Mutating a nanobody against an Enterococcus DUF2187 domain-containing protein

The target is a DUF2187 domain-containing protein from Enterococcus, possibly one domain of it: MEVNDIVIVSDEFKTTNGYLIGHIGRVTSIKKEKDNPITVTFFHTDDIEIFHESELTILKMGESNGGN

The starting nanobody, numbered sequentially along its chain: EVQLLESGGGEVQPGGSLRLSCAASGFTFSNYIMSWYRQAPGKQREWVSVITTDGKTHYAESVKGRFTISRDNAKNTLYLQMSSLRAEDTAVYYCTSLWINEEDPSRYSVYWGQGTLVTVKP

Co-folded model of the target and the binder:
């Protein structure tokens, strides 16, 4: 998992942010020393929350979107 | 102008099936991540399913195995095939689109449809 990955909050595992299940965001920071190292900024709300990588599913497999 | 127009909602018996459609216009449909959300009366809106630009799909656990998301890029249309419907599937279903700039993913666009009501009779 890398900064700028596009992720969705998974409902397959318990998360402290259950109201965010199904929300799509961008990984904006990774701080490996933290219990929840992944910072996500959400597209629909611009909210920022922290996660463990097990709480997230990557929606894009590459660094580029075919957008346009 | 961007438009997302859902259709196909209605009343159905438990165990029944419906197919929702979302007709899109005003943007290059194939470049957008497409999702379905739903909102039951008195509840928060919840995610149902997503299909990526390259056709990969993900589902909420509560609908996995019963719902199938698909897209037809030639017709600019998103679909949700719902089967084995239950009373708890009663909700307004929303189509949403997400475009993300590939060179600067902090730049993006989000659009929502008006919703279509699905009622599963008790």
């Amino acid at each position: 998992m890398e900064v700028n990955d596009i992720v969705i909050v998974s409902d397959e595992f318990k998360t402290t942010n259950g109201y965010l299940i199904g929300h799509i965001g961008r990984v904006t920071s990774i701080k490996k020393e933290k219990d929840n190292p992944i910072t996500v900024t959400f597209f629909h709300t611009d909210d920022i929350e922290i996660f463990h990588e097990s709480e997230l599913t990557i929606l894009k497999m590459g660094e580029s979107n075919g957008g346009n | 102008e961007v438009q997302l127009l859902e259709s196909g909602g209605g009343e159905v018996q438990p165990g029944g099936s419906l197919r929702l459609s979302c007709a899109a216009s005003g943007f290059t449909f194939s470049n957008y991540i497409m999702s379905w959300y739903r909102q039951a009366p008195g509840k928060q809106r919840e995610w149902v399913s997503v299909i990526t630009t390259d056709g990969k799909t993900h589902y909420a656990e509560s609908v996995k195995g019963r719902f199938t998301i698909s897209r037809d890029n030639a017709k600019n249309t998103l679909y949700l095939q719902m089967s084995s419907l239950r009373a708890e599937d009663t909700a307004v279903y929303y189509c949403t689109s997400l475009w993300i700039n590939e060179e600067d993913p902090s730049r993006y666009s989000v659009y929502w449809g008006q919703g279509t009501l699905v009622t599963v009779k008790p």

All structures and binding outcomes here are computed predictions, not measurements.

The first mutant changes the binder's histidine 58 to arginine in CDR2 and serine 109 to glutamate in CDR3. His58 rests against target Leu59, and Ser109 has no stable contact. Relative to the starting design, the mutant is predicted to bind better, and it becomes the current lead. Arg58 lies against target Ile8, while Glu109 still has no stable partner. Arginine's longer reach may help, but the two effects cannot be separated.

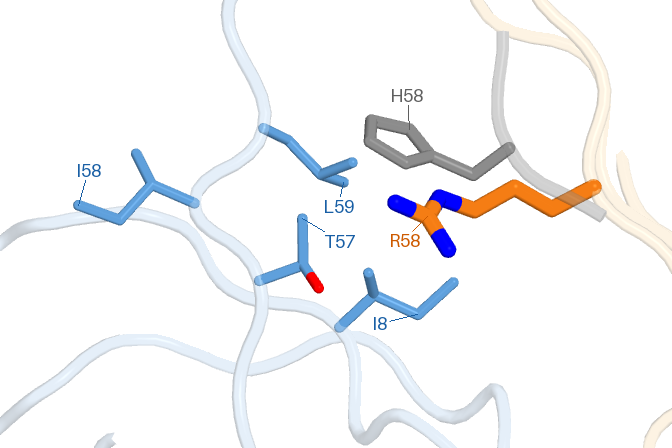
Histidine 58 to arginine near target Ile8 and Leu59, with the old side chain gray, the new one orange and target residues blue. Dashes in these pictures mark polar contacts in a single prediction; only those that persist from model to model count as bonds in the text.

Next come arginine 58 to leucine and, in CDR3, tyrosine 108 to arginine. Arg58 touches target Ile8, while Tyr108 lies against target Phe43 and hydrogen bonds to Asp46. Compared with the current lead, this mutant's predicted binding is worse. Leu58 meets target Thr57, and Arg108 keeps the Phe43 contact, bonds to its backbone and forms a salt bridge with Asp46. However, the binder shifts, and its Thr96 loses target His44. The new contacts apparently do not repay those lost.

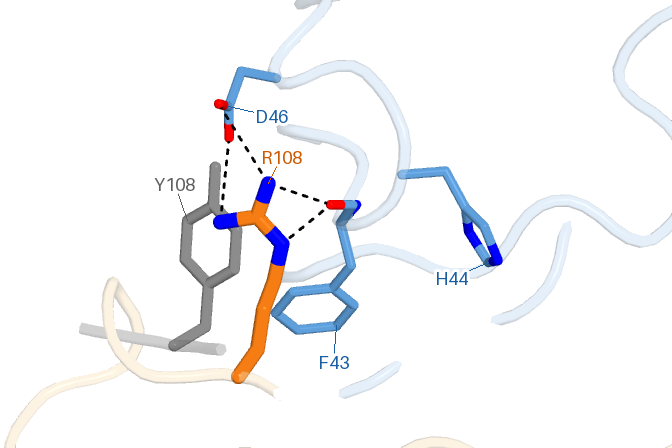
Tyrosine 108 to arginine, with target Phe43, His44 and Asp46.

Glutamate 102 to arginine, in CDR3, is paired with tyrosine 108 to valine. Glu102 only grazes target Glu63, whereas Tyr108 engages Phe43 and Asp46. Modelled binding deteriorates. Arg102 merely brushes target Met61 through Ser64, and Val108 touches Phe43 but has no hydroxyl to offer Asp46. The smaller residue at 108 is a plausible cause, though it is not isolated.

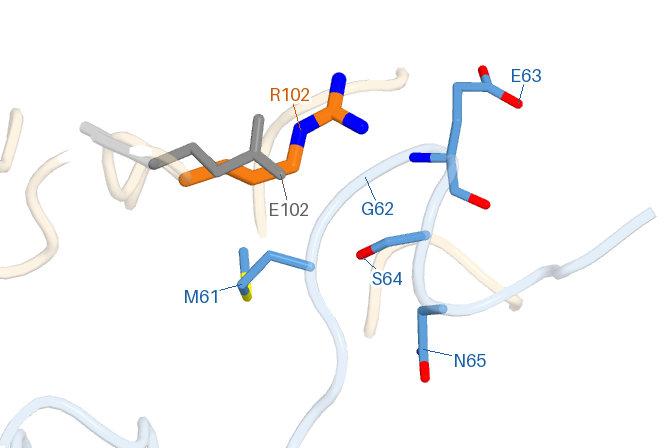
Glutamate 102 to arginine, with target Met61 through Asn65.

Also in CDR3, serine 106 to lysine comes with valine 110 to alanine. Ser106 skims target Arg26, and Val110 sits against Phe43 and His44. Relative to the current lead, the pair is expected to bind worse. Lys106 now leans on Arg26 and Ala110 retains both neighbors, but binder Thr96 loses its hydrogen bond to His44. Bringing two positive side chains together may be costly, as may thinning the hydrophobic cover over Phe43.

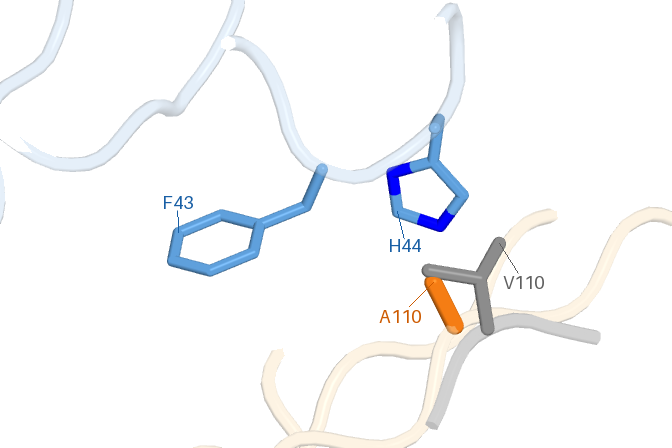
Valine 110 to alanine, with target Phe43 and His44.

Tyrosine 108 to glycine, made alone, removes the side chain that meets target Phe43 and Asp46. Against the current lead, its computed binding is judged worse. Gly108 hardly reaches Phe43, the Asp46 bond is gone and the binder shifts. The ring probably helps seat CDR3, and glycine may also loosen the loop.

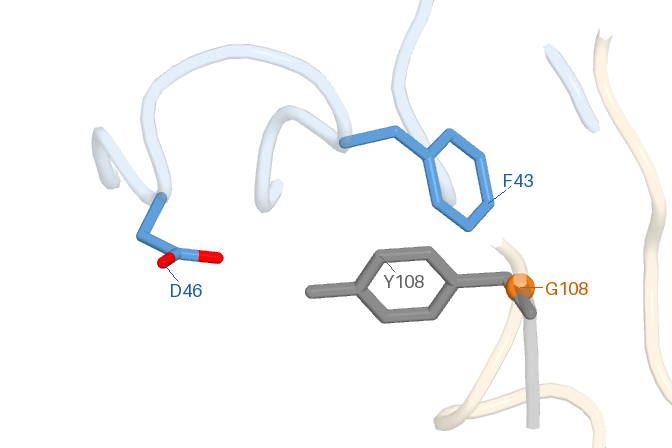
Tyrosine 108 to glycine, with target Phe43 and Asp46.

The next mutant combines aspartate 54 to glutamate in CDR2 with leucine 98 to histidine in CDR3. Asp54 has no lasting contact, while Leu98 nestles among target Ile24, Phe43 and His44. Predicted binding declines. Glu54 stays unengaged, His98 keeps only Ile24, and the binder settles differently. A polar imidazole likely suits this largely hydrophobic patch less well than leucine does.

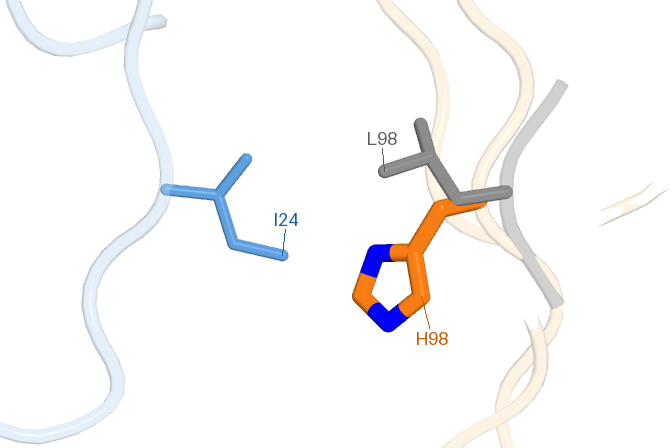
Leucine 98 to histidine beside target Ile24, with the old binder overlaid on the new pose.

Glutamate 102 to lysine reverses the charge of a side chain that grazes target Glu63. Relative to the current lead, this mutant is predicted to bind better, and it takes over. Lys102 hydrogen bonds to the backbone of target Gly62 and rests on Ser64. CDR1 also engages the target's C-terminal tail: binder Thr28 and Asn31 bond to the backbones of Asn68 and Gly67, respectively, and binder Tyr32 meets Asn68. Replacing a negative charge near Glu63 with a hydrogen bond donor plausibly lets the tail lie along the nanobody.

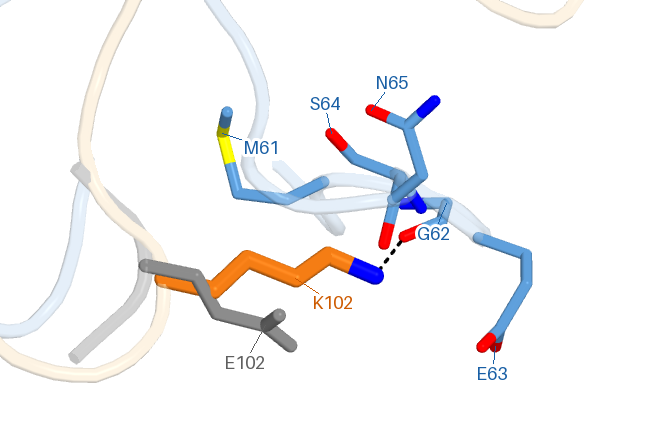
Glutamate 102 to lysine, with target Met61 through Asn65.

Tyrosine 108 to alanine replaces a ring that, in this lead, lies against target Phe43. In the comparison, predicted binding comes out worse. Ala108 still touches Phe43, but binder Thr28, Tyr32 and Glu109 lose contacts with target Asn68. A methyl group covers far less surface than a ring, which probably matters here.

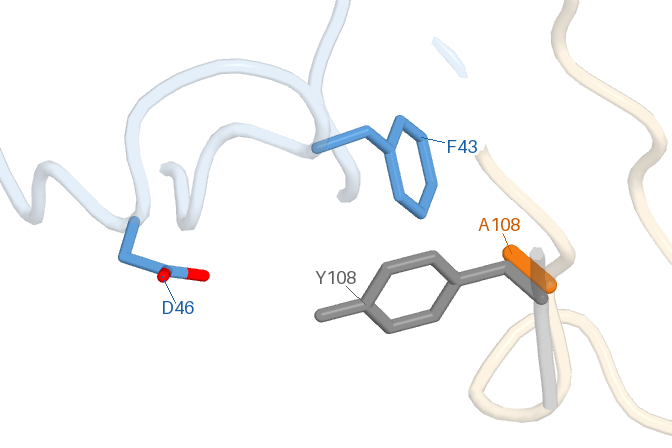
Tyrosine 108 to alanine, with target Phe43 and Asp46.

Lysine 56 to asparagine alters a CDR2 residue with no stable target contact. Modelled binding improves, and the mutation joins the current lead. Asn56 has no stable contact either, so the contacts do not explain the gain.

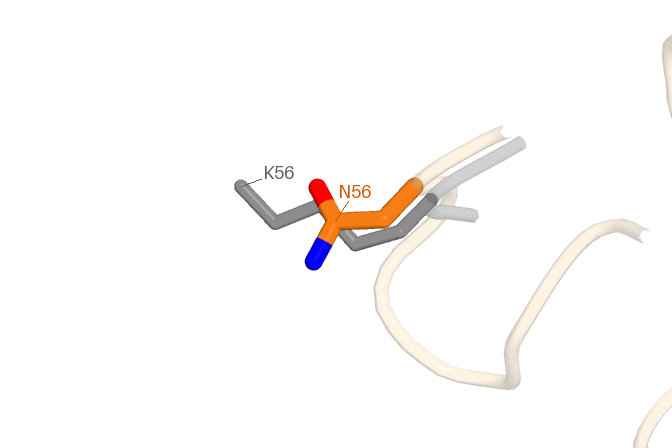
Lysine 56 to asparagine, with no target residue near enough to draw.

Tyrosine 108 to serine puts a short hydroxyl side chain where tyrosine touches target Phe43 and bonds to Asp46. Relative to the current lead, it is expected to bind worse. Ser108 meets Phe43 but makes no bond to Asp46, and binder Thr28 and Asn31 lose tail contacts. The hydroxyl seems to need the ring to carry it far enough.

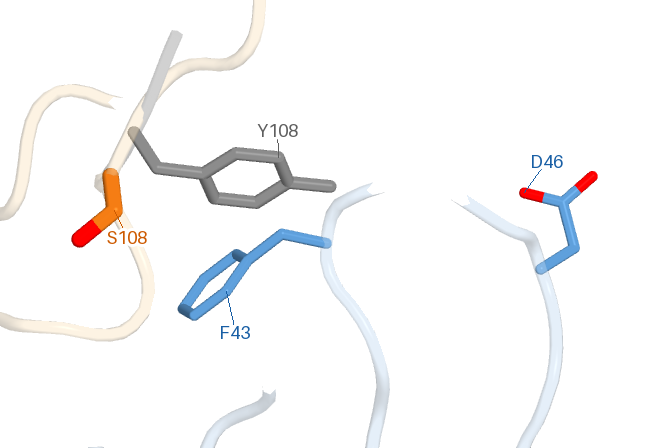
Tyrosine 108 to serine, with target Phe43 and Asp46.

Two CDR3 mutations follow, tryptophan 99 to tyrosine and lysine 102 to leucine. Trp99 bonds to the backbone of target Gly66 and lies against Gly67 and Asn68, while Lys102 bonds to the Gly62 backbone. Set against the current lead, computed binding is far worse. Tyr99 has no stable contact, Leu102 rests on target Met61, and binder Thr28 and Asn31 lose their tail bonds. Each mutation removes a bond to the tail, so both may contribute.

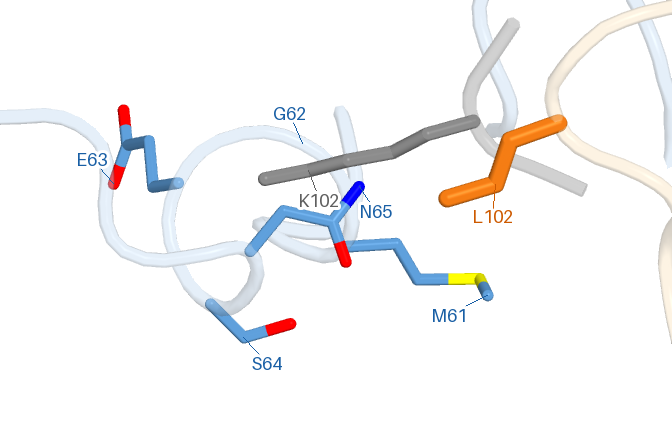
Lysine 102 to leucine, with target Met61 through Asn65.

Tyrosine 59 to lysine, in CDR2, accompanies leucine 98 to tyrosine. Tyr59 just brushes target Asp11, and Leu98 contacts target Ile24, Phe43 and His44. Predicted binding deteriorates sharply. Lys59 remains marginal, while Tyr98 keeps leucine's partners and adds a hydrogen bond to His44. Yet the binder moves: its Thr28 loses target Asn68, and its Asn31 switches to target Gly62 and Ser64. Tyrosine may be too bulky to fit without disturbing the wider interface.

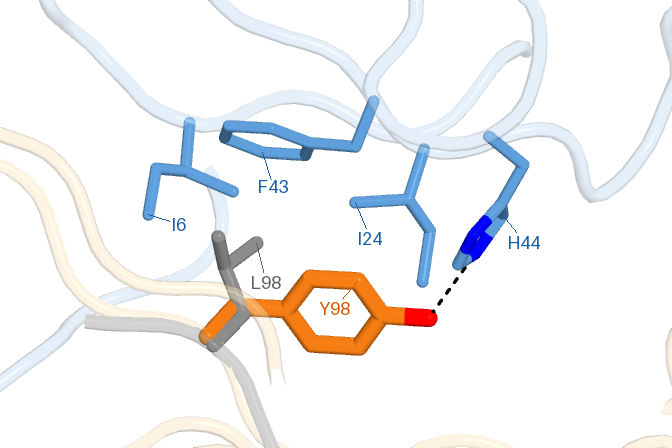
Leucine 98 to tyrosine among target Ile6, Ile24, Phe43 and His44, with the old binder overlaid on the new pose.

Glutamate 109 to histidine changes a residue that by now touches and hydrogen bonds to target Asn68. Relative to the current lead, the mutant is predicted to bind worse. His109 preserves both interactions, but binder Thr28, Asn31 and Trp99 each lose a tail contact. Glutamate may position the tail better for these residues, although the local contacts do not show how.

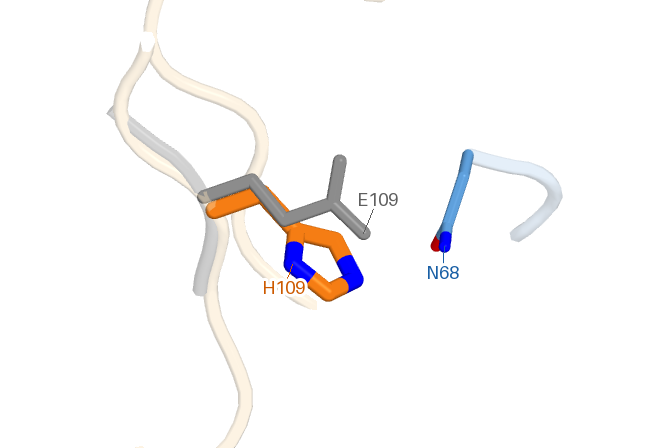
Glutamate 109 to histidine, with target Asn68.

Tyrosine 108 to arginine is now made alone, again replacing the partner of target Phe43 and Asp46. Compared with the current lead, its modelled binding is far worse. Arg108 lies on Phe43, bonds to its backbone and forms a salt bridge with Asp46, while the binder's framework Tyr37 loses target His44. These contacts hardly explain so large a drop. Perhaps the salt bridge cannot repay the cost of stripping water from a charge and giving up aromatic packing.

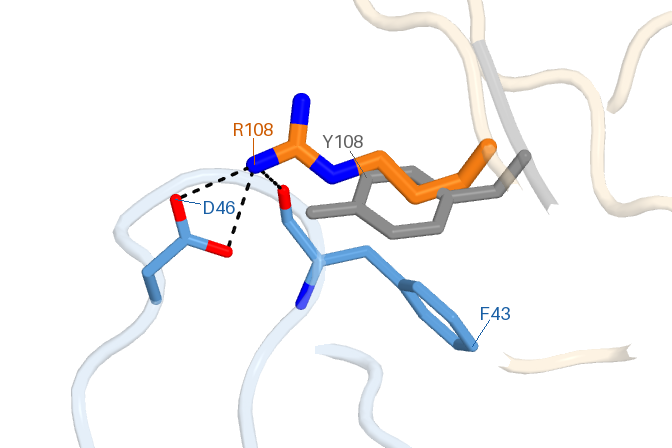
Tyrosine 108 to arginine, with target Phe43 and Asp46.

Lysine 102 to glutamate puts the starting residue back where lysine bonds to the backbone of target Gly62. Computed binding weakens. Glu102 finds no stable partner, and binder Thr28, Asn31 and Tyr32 lose the tail contacts that arrived with lysine. This reversal supports the idea that Lys102 helps hold the tail in place.

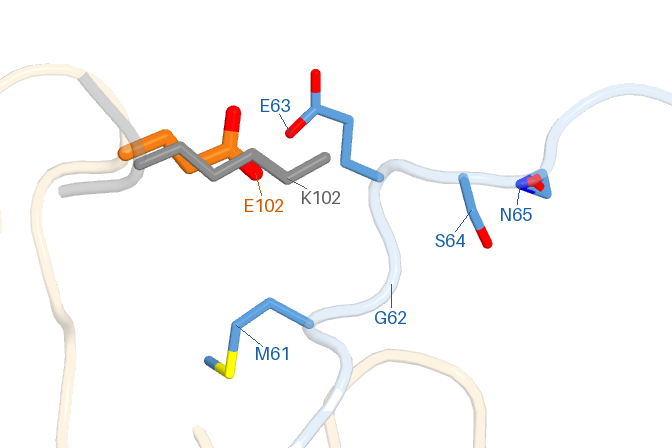
Lysine 102 to glutamate, with target Met61 through Asn65.

Asparagine 31 to serine, in CDR1, is combined with tyrosine 108 to arginine. Asn31 touches target Gly66 and bonds to the Gly67 backbone, and Tyr108 engages Phe43 and Asp46. Relative to the current lead, the pair is expected to bind far worse. Ser31 only skims target Ser64 through Gly66, and binder Thr28, Tyr32 and Trp99 lose target Asn68. Arg108 again meets Phe43 and pairs with Asp46. Since that mutation alone gives a large predicted loss, serine's share is uncertain.

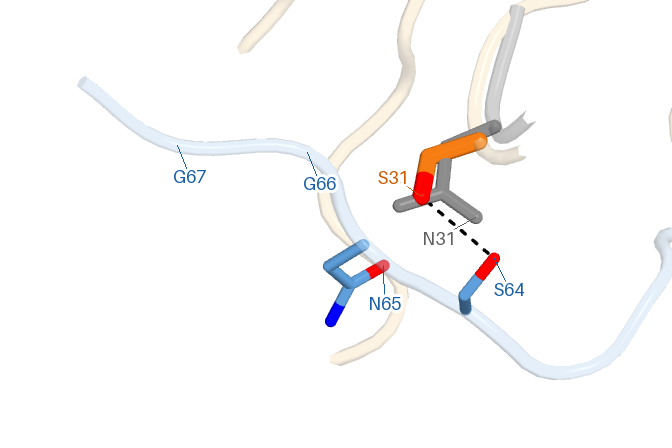
Asparagine 31 to serine, with target Ser64 through Gly67.

Tryptophan 99 to tyrosine, by itself, exchanges the ring that contacts target Gly66, Gly67 and Asn68. Against the current lead, predicted binding is judged far worse. Tyr99 makes no lasting contact, and binder Thr28 and Asn31 lose their tail bonds. The broad indole, with its NH donor, probably suits exposed glycine backbone in a way tyrosine cannot copy.

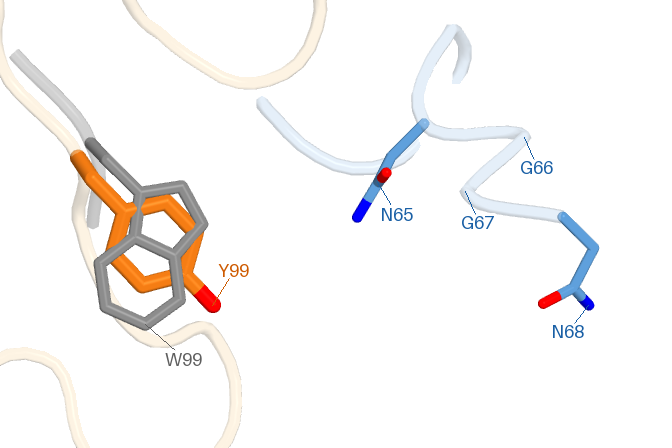
Tryptophan 99 to tyrosine, with target Asn65 through Asn68.

Proline 105 to glycine changes a CDR3 residue resting against target Asn4 and Arg26. Modelled binding falls steeply. Gly105 only grazes Arg26 and Phe43, and binder Asn31 loses target Gly66. Proline likely supplies both a packing surface and a constrained loop shape, and glycine offers neither.

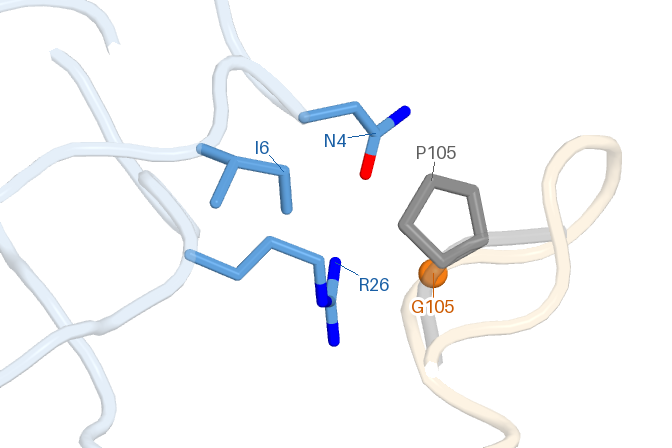
Proline 105 to glycine, with target Asn4, Ile6 and Arg26.

Tyrosine 32 to threonine, in CDR1, comes with lysine 102 to leucine. Tyr32 lies against target Asn68, and Lys102 bonds to the Gly62 backbone. Relative to the current lead, this mutant is predicted to bind worse. Thr32 has no stable contact, Leu102 touches target Met61, and binder Thr28 and Asn31 lose their tail bonds. Either the missing ring or the missing amine could loosen the tail.

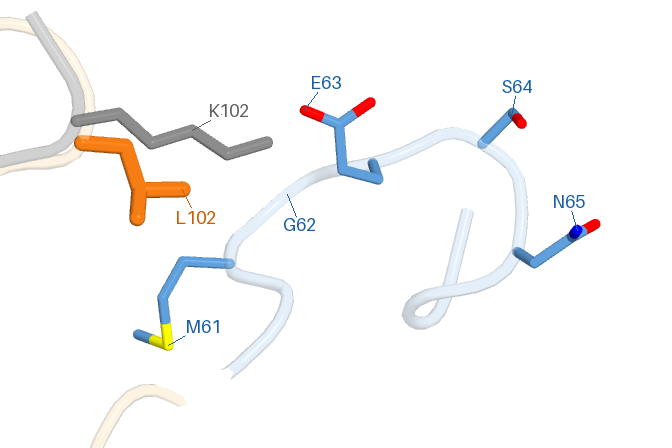
Lysine 102 to leucine, with target Met61 through Asn65.

The best design overall carries histidine 58 to arginine, serine 109 to glutamate, glutamate 102 to lysine and lysine 56 to asparagine. It is predicted to bind far better than the start, with moderate confidence in its modelled interface.

Its sequence is: EVQLLESGGGEVQPGGSLRLSCAASGFTFSNYIMSWYRQAPGKQREWVSVITTDGNTRYAESVKGRFTISRDNAKNTLYLQMSSLRAEDTAVYYCTSLWINKEDPSRYEVYWGQGTLVTVKP

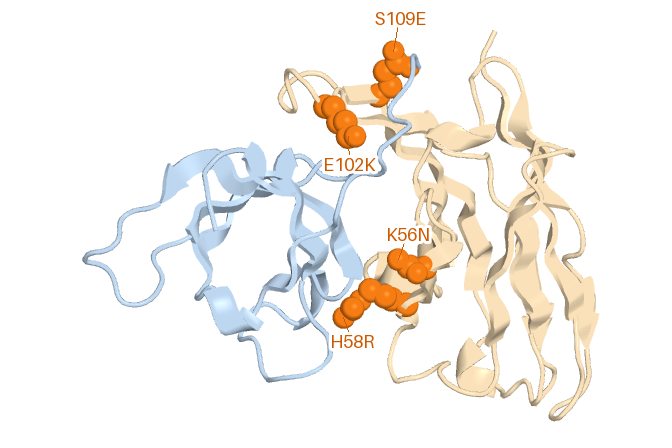
The final complex, with the target pale blue, the binder pale orange and side chains that differ from the start as orange spheres.

The predictions favor a binder that covers the target's patch around Ile6, Ile24, Phe43 and His44 with fitted hydrophobic side chains. Binder Leu98, Ile100 and Val110 do this, flanked by Thr96 and the framework's Tyr37, Trp47 and Trp112. Tyrosine is preferred at 108, offering a ring to target Phe43 and a hydroxyl to Asp46, and proline at 105, against target Asn4 and Arg26.

They also favor hydrogen bonds to the backbone of the target's glycine-rich tail. Single mutations support tryptophan at binder position 99 and lysine at 102, with Thr28, Asn31, Tyr32 and Glu109 adding tail contacts. Binder Arg58, beside target Ile8, is never tested alone, and Asn56 is favored for no visible reason.

The predictions argue against small residues or arginine at binder position 108, glycine at 105, tyrosine at 99, glutamate at 102 and histidine at 109. Paired mutations also cast doubt on histidine or tyrosine at 98, leucine at 102 and alanine at 110. On this target, they favor preserving the packing around Phe43 and the hold on the tail over trading either for a new salt bridge or hydrogen bond.